The target is an HPt domain-containing protein from unclassified Desulfobacteraceae.

Target sequence: MDHILDKQALMDMIDHNADLLKELIRLYLANLPKLMAQIKEGVLKKDGSMIEQPAHALKGMSYNISAQKIASAALTLEKTGRSNDLTQIQENYAVLEKEAQDLENVLNALLQSAG

Starting antibody Fv, numbered sequentially along its heavy (HC) and light (LC) chains: VH: QVQLQQSGADLVRPGASVKLSCTASGFIIYLHAIHWVKQRPEQGLEWIGRIQPEYDSTKYAPKFQDKATLTADTSSNTAYLQLSSLTSEDTAVYYCGRESDFNSWGQGTTLTVSS VL: DIVMTQSQKLMSTSVGDRVSITCKASQIVRIYVAWYQQKPGQSPKPLIYLASKRPTGVPDRFTGSGSGTDFTLTINNVQSDDLADYFCLQFYSTPKTFGAGTKLELK

Predicted complex (target, then binder):
């Protein structure tokens, strides 16, 4: 759980501002499906250039909320897209998809408990 | 609506102490961080510190560690900035702000330290 | 301490122009930057938080962008009422630090 989202680091950074937390979560959840769909399209078309940019964006926004595991998975996709060496793309995408689902579950739970 | 009402302008002599107030309406200060800043024309805005009553927590910028004391009275919904051993360098406008992103500002208190 | 640098101290503009005010952090602050407008004798007024979000009541001609170290406040279709000081804040780490400001004046 803590490796999916370092909640303590995030809350300390924003001085436990519950309203700001909810806005960060909502912003993340609003963009996550679009970025995942763009990455998936690049995976299906085996086009590294279609993977690199949305993976870079996903890495950045995940880093902004201290979501290290999905950020690392997104970095792997970014590097794979940049090199256009897609020999492990299915395995790398599967890791990213699992991390995205895990993070989405954690963020939704935080949003509900914050009210 | 969220508002922060600060105490009026003050003229004090060097060596004295002063206690500036910041009274909240539209929210309960127990649940929120109150930040303080000092503004002088040539030095701009300088963060003094913040108090977070729910967590019984204060933080100070190093240069204000021995100058400023932050307190709060949750029964009167009021935060206080006490400045000690006043010098001419303490002449400034002082603001309180709500949360680390200063999403609301008090109107400011002008402090003049003069012999 | 993280230094927030606004390289332009004074900018002259005309009504209707598009103006961009920059703020650079000496260290990564991710998206934890806010922008304020201040007129003489008044308290600062929030314009942007989390690098790009507008609080309710701020006109949409004010936009914020950036992440990491480089941040920009853009004012589209400048109005005479926009003549003020503009400054950034990083609220990523303690001590919180402000830019020195950019004064926007009418040509």
């Amino acid at each position: 759980m803590d490796h999916i989202l370092d909640k303590q680091a995030l809350m300390d950074m924003i001085d436990h501002n519950a309203d700001l937390l909810k806005e960060l979560i909502r912003l993340y959840l609003a963009n996550l499906p679009k970025l995942m769909a763009q990455i998936k399209e690049g995976v299906l078309k085996k086009d590294g250039s279609m993977i690199e940019q949305p993976a870079h964006a996903l890495k950045g926004m995940s880093y902004n909320i201290s979501a290290q595991k999905i950020a690392s998975a997104a970095l792997t996709l970014e590097k794979t897209g940049r090199s256009n060496d897609l020999t492990q793309i299915q395995e790398n995408y599967a890791v990213l998809e699992k991390e995205a689902q895990d993070l989405e579950n954690v963020l939704n739970a935080l949003l509900q408990s914050a009210g | 609506q969220v508002q922060l009402q600060q105490s009026g302008a003050d003229l004090v002599r060097p060596g004295a102490s002063v206690k500036l107030s910041c009274t909240a309406s539209g929210f309960i200060i127990y649940l929120h961080a109150i930040h303080w800043v000092k503004q002088r024309p040539e030095q701009g805005l300088e963060w003094i510190g913040r108090i977070q009553p729910e967590y019984d927590s204060t933080k100070y910028a190093p240069k204000f560690q021995d100058k400023a004391t932050l307190t709060a009275d949750t029964s009167s919904n009021t935060a206080y900035l006490q400045l000690s051993s006043l010098t001419s360098e303490d002449t400034a406008v002082y603001y309180c702000g709500r949360e680390s992103d200063f999403n609301s500002w008090g109107q400011g208190t002008t402090l003049t330290v003069s012999s | 301490d993280i230094v927030m640098t606004q390289s332009q101290k004074l900018m002259s503009t005309s009504v209707g122009d598009r103006v961009s005010i920059t703020c650079k952090a000496s260290q990564i602050v991710r998206i934890y930057v806010a922008w304020y407008q201040q007129k003489p004798g008044q308290s600062p007024k929030p314009l942007i938080y989390l690098a790009s979000k507008r609080p309710t009541g701020v006109p949409d001609r004010f936009t914020g962008s950036g992440s990491g170290t480089d941040f920009t406040l853009t004012i589209n279709n400048v109005q005479s009422d926009d003549l003020a000081d503009y400054f950034c804040l990083q609220f990523y780490s303690t001590p919180k630090t402000f830019g020195a400001g950019t004064k926007l004046e009418l040509k």

All structures and binding changes described here come from computational prediction rather than measurement.

## Step 1: HC A33M/Y55Q

The paired replacement HC A33M/Y55Q is predicted to be very harmful. In the template, the best design so far, HC Ala33 in CDR-H1 grazes target Asp15, and HC Tyr55 in CDR-H2 rests against target His16. The variant has no reliable pose. Crowding by methionine or loss of the aromatic ring could be responsible, but the two cannot be separated.

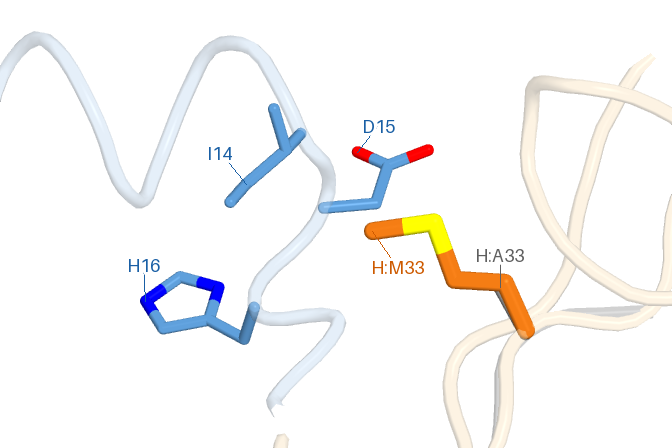
HC A33M, overlaid on the template pose near target Ile14, Asp15 and His16, with the old side chain gray, the new one orange and target residues blue. The close-ups each come from a single predicted structure, whose polar contacts are dashed; the text counts only contacts that most of the models share.

## Step 2: HC Q52Y

HC Q52Y, in CDR-H2, is predicted to be harmless, with no clear gain. Glutamine hydrogen-bonds to the backbone of target Asp15. Tyrosine instead bonds to the backbone of target His16 and lies against both residues. The exchange appears roughly even, and the template keeps glutamine.

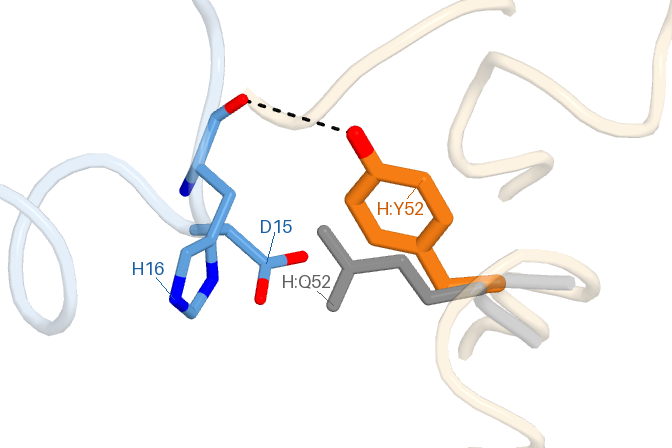
HC Q52Y beside target Asp15 and His16.

## Step 3: HC unchanged, LC L50F

The prediction for LC L50F is strongly harmful. The CDR-L2 leucine sits against target Leu20 and Leu24, a hydrophobic helical surface. Phenylalanine is also nonpolar, yet the complex can no longer be placed with confidence, suggesting that a larger, rigid ring does not fit here.

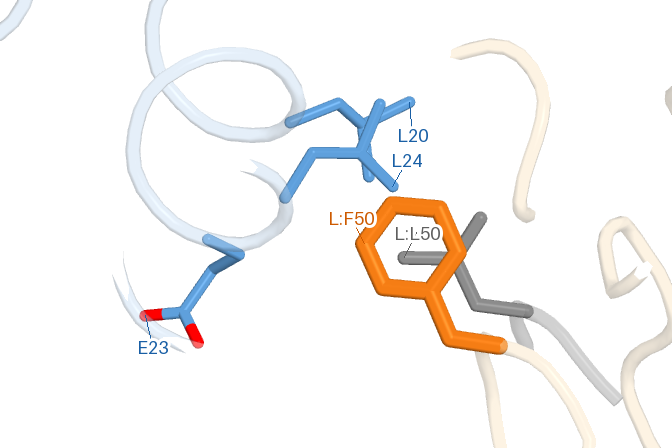
LC L50F near target Leu20, Glu23 and Leu24.

## Step 4: LC R30L

LC R30L, in CDR-L1, is predicted to be helpful and enters the template. Arginine contacts target Met13, Tyr63 and Asn64 and hydrogen-bonds to the Tyr63 backbone. Leucine retains only the packing against Tyr63 and Asn64. A compact nonpolar side chain may suit this uncharged patch better than a long, flexible cation, even at the cost of a hydrogen bond.

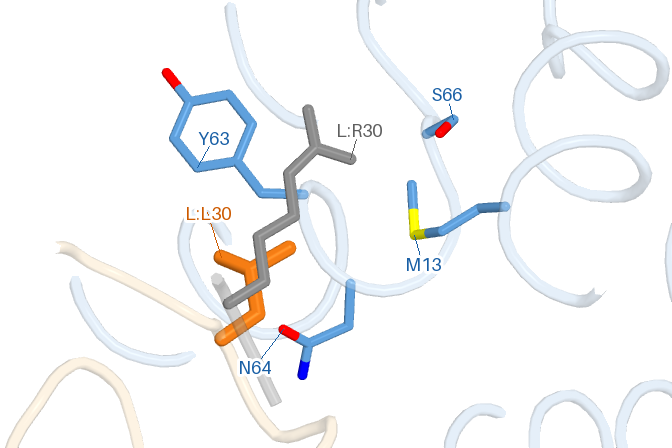
LC R30L with target Met13, Tyr63, Asn64 and Ser66.

## Step 5: HC S100R

In CDR-H3, HC S100R is predicted to be severely harmful. Serine makes no persistent contact with the target, and with arginine no dependable pose emerges. Although acidic target residues lie nearby, there may be too little room for so long a side chain.

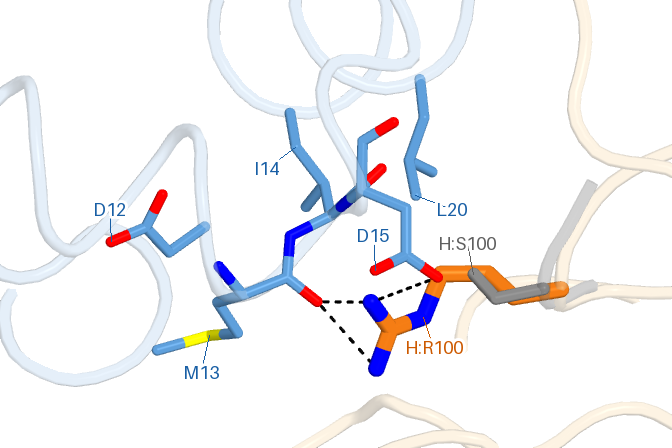
HC S100R near target Asp12, Met13, Ile14, Asp15 and Leu20.

## Step 6: LC Y32I

LC Y32I is predicted to be very harmful. This CDR-L1 tyrosine nestles against target Met13, Ile14 and Leu24 and hydrogen-bonds to the backbone of target Asn64. Isoleucine lacks both the ring and the hydroxyl, and the binding mode becomes uncertain. Hydrophobicity alone seems insufficient.

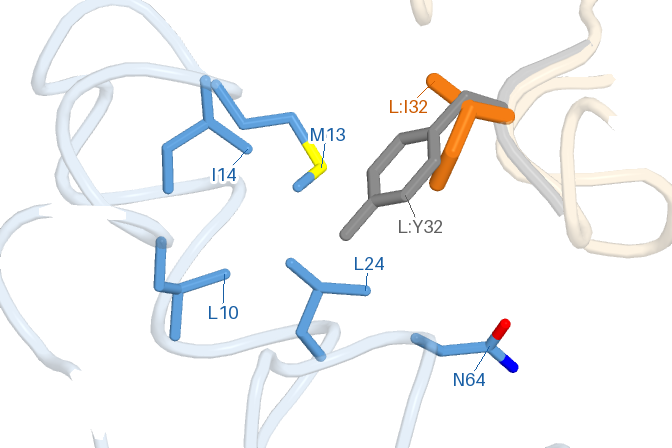
LC Y32I, overlaid on the template pose among target Leu10, Met13, Ile14, Leu24 and Asn64.

## Step 7: LC Y32S

LC Y32S is likewise predicted to do great harm. Serine retains a hydroxyl but is probably too short to reach the target Asn64 backbone or cover the hydrophobic patch beneath the tyrosine ring. Again, no trustworthy pose is obtained.

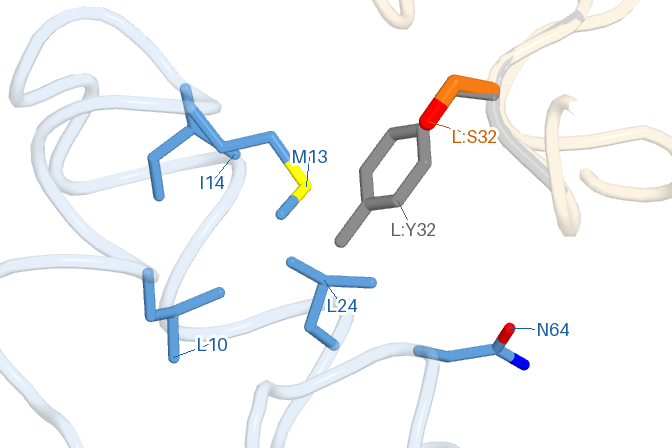
LC Y32S, superimposed on the template pose with target Leu10, Met13, Ile14, Leu24 and Asn64.

## Step 8: HC A33G/LC Y32E

Together, HC A33G/LC Y32E are predicted to be highly harmful, and the pose is unresolved. Glycine removes the methyl group near target Asp15, while glutamate puts a charge where tyrosine meets nonpolar target side chains. The preceding steps make loss of the tyrosine a plausible cause, but neither replacement is tested alone.

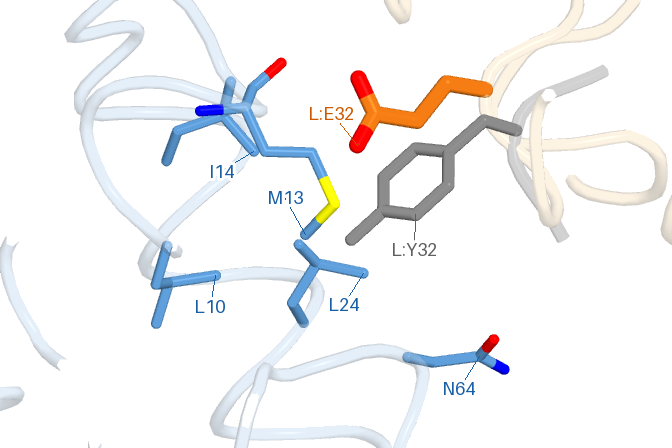
LC Y32E among target Leu10, Met13, Ile14, Leu24 and Asn64.

## Step 9: HC N103Y

HC N103Y is predicted to be harmful. Neither asparagine nor tyrosine at this CDR-H3 position engages the target consistently, so the contacts do not explain the result. An indirect effect on loop shape is possible.

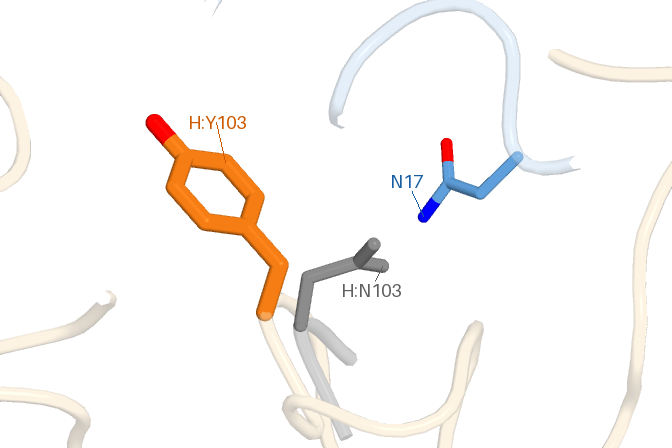
HC N103Y and target Asn17.

## Step 10: HC R50S

The prediction for HC R50S is harmless, leaving the template as it is. The CDR-H2 arginine lies against target Asp15 and forms a salt bridge with it, whereas serine makes no lasting contact. The bridge apparently contributes little overall, perhaps because pairing the charges only just repays the cost of shedding their water.

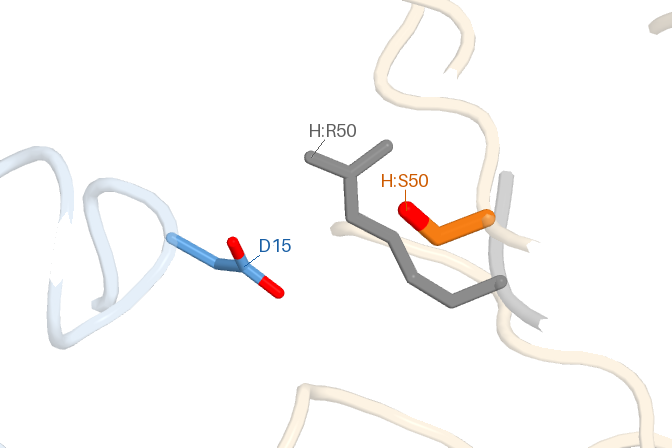
HC R50S opposite target Asp15.

## Step 11: HC S100K

HC S100K is predicted to be harmful, though less so than arginine at this position. Unlike serine, lysine reaches target Met13 and Asp15 and hydrogen-bonds to the Met13 backbone. These added contacts bring no net benefit, and both replacements suggest that a long, positive side chain is poorly accommodated here.

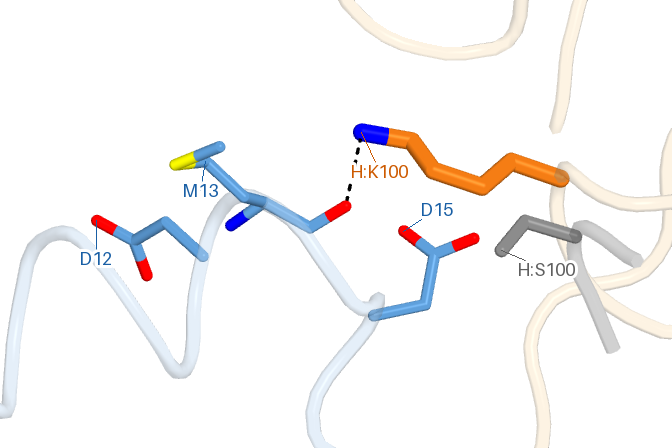
HC S100K with target Asp12, Met13 and Asp15.

## Step 12: HC Q52Y

HC Q52Y, now made on the template carrying LC Leu30, is predicted to be helpful and is retained. As before, tyrosine covers target Asp15 and His16 and shifts the backbone hydrogen bond from the former to the latter. Framework residue LC Tyr49 meanwhile loses its packing against target Glu23. The ring may offer the target loop a broader surface, but the local contacts match those in step 2 and do not explain the different outcome.

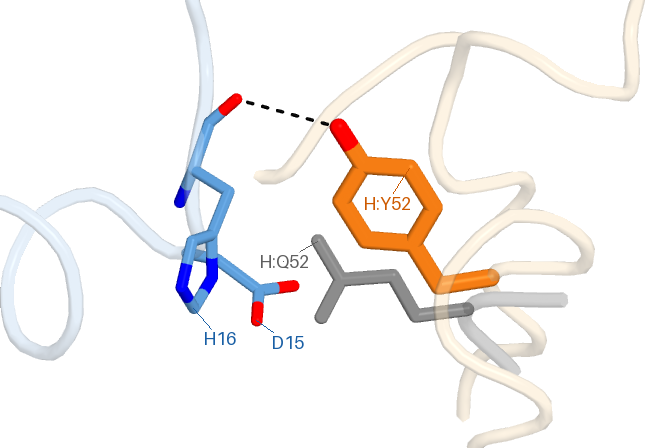
HC Q52Y alongside target Asp15 and His16.

## Step 13: HC D101L

HC D101L, in CDR-H3, is predicted to be harmless but is not adopted. Aspartate and leucine both only brush target Asn17 and Leu20, so the added hydrophobic surface seems to find little use. Elsewhere, the salt bridge between LC Lys53 and target Glu23 disappears without an evident net penalty.

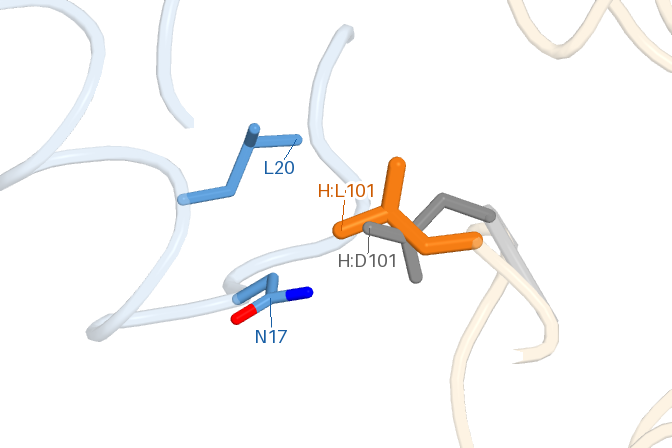
HC D101L near target Asn17 and Leu20.

## Step 14: LC L30G

Removing a side chain with LC L30G is predicted to be harmful. Leucine's packing against target Tyr63 and Asn64 dwindles to a faint contact with Asn64, and LC Tyr49 loses its hydrogen bond to target Glu23. New contacts of LC Ile31 with target Leu24 and LC Tyr32 with target Asn64 apparently fail to compensate.

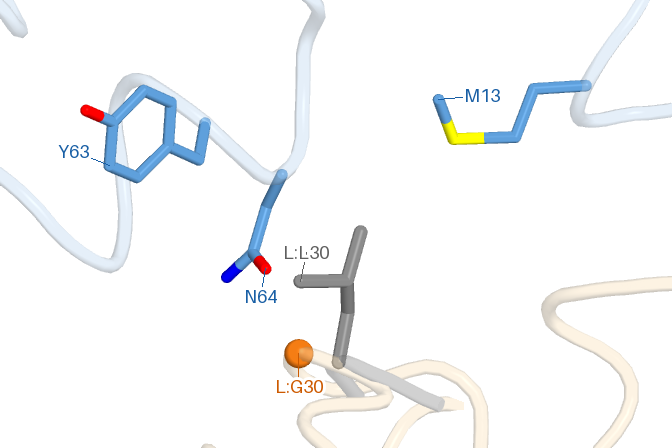
LC L30G with target Met13, Tyr63 and Asn64.

## Step 15: LC L30F

LC L30F is also predicted to be harmful. Phenylalanine meets target Tyr63 and Asn64 just as leucine does, so the contacts give no explanation. Taken with arginine and glycine, the result suggests that a medium-sized aliphatic side chain fits best.

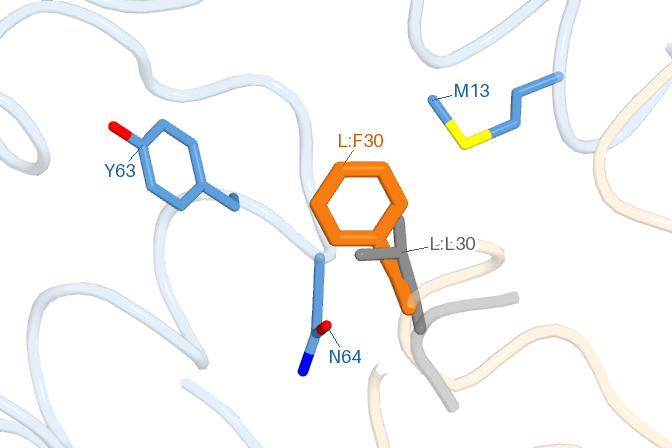
LC L30F with target Met13, Tyr63 and Asn64.

## Step 16: HC K59Y

In CDR-H2, HC K59Y is predicted to be harmful. Lysine sits at the edge of contact with target Asp15, while tyrosine has no stable partner, and LC Leu30 loses its contact with target Tyr63. The loss may reflect weaker electrostatic attraction or a small shift in the pose.

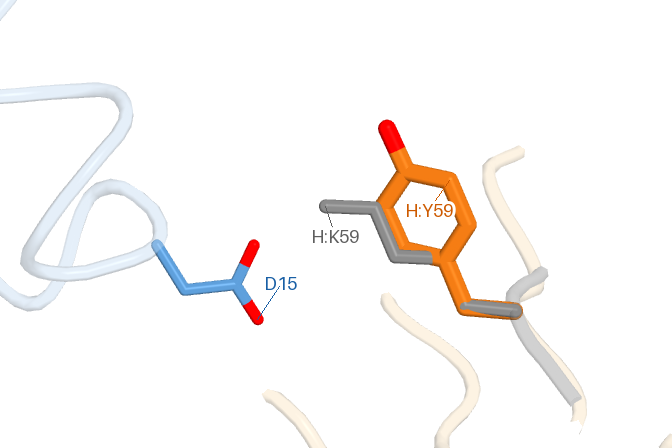
HC K59Y near target Asp15.

## Step 17: HC R98H

A harmful effect is predicted for HC R98H. Arginine, at the base of CDR-H3, just reaches target Asp19, but the shorter, mostly neutral histidine does not. Arginine may provide charge complementarity or support the loop; so slight a contact cannot settle which.

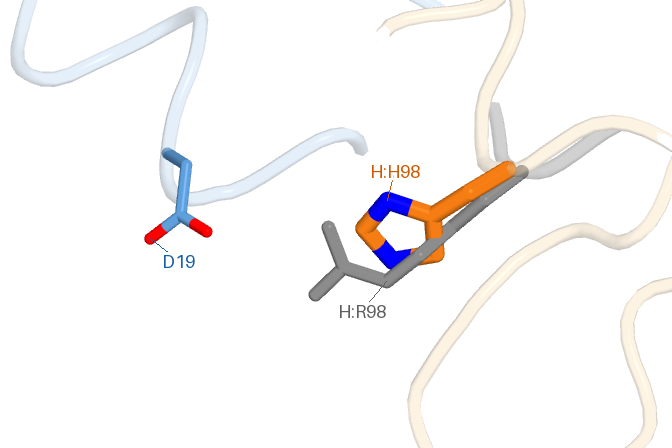
HC R98H and target Asp19.

## Step 18: LC S52F/T94F

LC S52F/T94F is predicted to be helpful, and both replacements are kept. Neither original residue contacts the target steadily. LC Phe52 in CDR-L2 now meets target Leu27, extending coverage of the helix bearing Leu20 and Leu24, and LC Phe94 in CDR-L3 lies against target Asp15. The rings probably enlarge the buried surface, although their separate contributions are unknown.

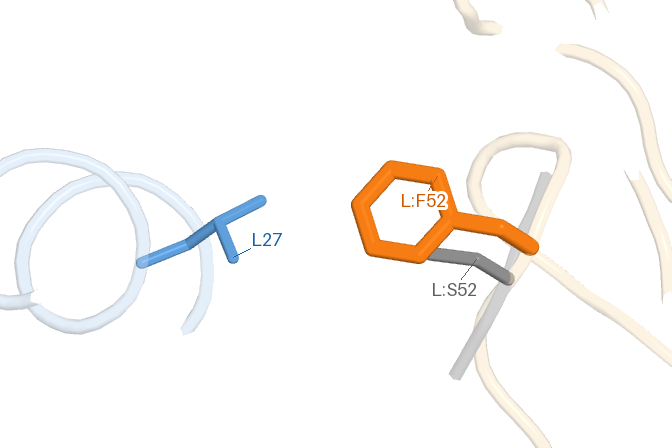
LC S52F beside target Leu27.

## Final design and target preferences

The best design carries HC Q52Y and LC R30L/S52F/T94F. It has a confidently modelled interface and is predicted to bind much better than the starting Fv.

Final sequence: VH: QVQLQQSGADLVRPGASVKLSCTASGFIIYLHAIHWVKQRPEQGLEWIGRIYPEYDSTKYAPKFQDKATLTADTSSNTAYLQLSSLTSEDTAVYYCGRESDFNSWGQGTTLTVSS VL: DIVMTQSQKLMSTSVGDRVSITCKASQIVLIYVAWYQQKPGQSPKPLIYLAFKRPTGVPDRFTGSGSGTDFTLTINNVQSDDLADYFCLQFYSFPKTFGAGTKLELK

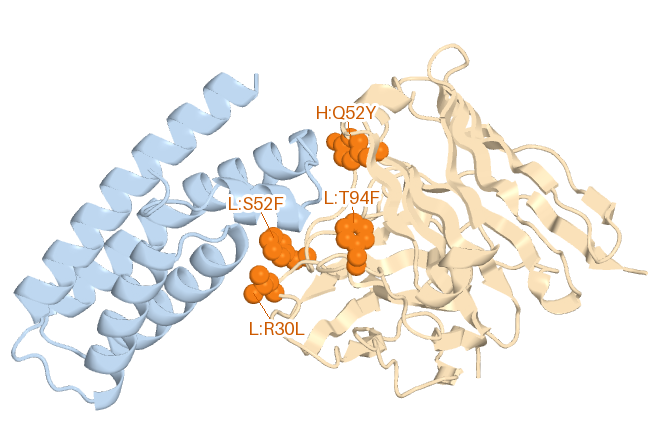
The final complex, with the target pale blue, the binder pale orange and side chains that differ from the start as orange spheres.

The predictions favor closely fitting light-chain side chains over the target's helices. LC position 32 calls for tyrosine, which covers target Met13, Ile14 and Leu24 while bonding to the Asn64 backbone. Leucine is preferred at LC 50, facing target Leu20 and Leu24, and at LC 30, facing target Tyr63 and Asn64. LC Tyr92 adds contact with target Met13, and phenylalanines at LC 52 and 94 are favored as a pair.

The target's Asp15–Asn17 loop is held by HC Tyr52, Tyr55 and Glu99, with tyrosine at HC 52 favored once LC Leu30 is present. The salt bridges from HC Arg50 to target Asp15 and from LC Lys53 to target Glu23 each appear dispensable, whereas HC Lys59 and Arg98 are better retained despite their marginal contacts.

The predictions disfavor replacing LC Tyr32, phenylalanine at LC 30 or 50, glycine or arginine at LC 30, long cationic side chains at HC 100, and tyrosine at HC 103.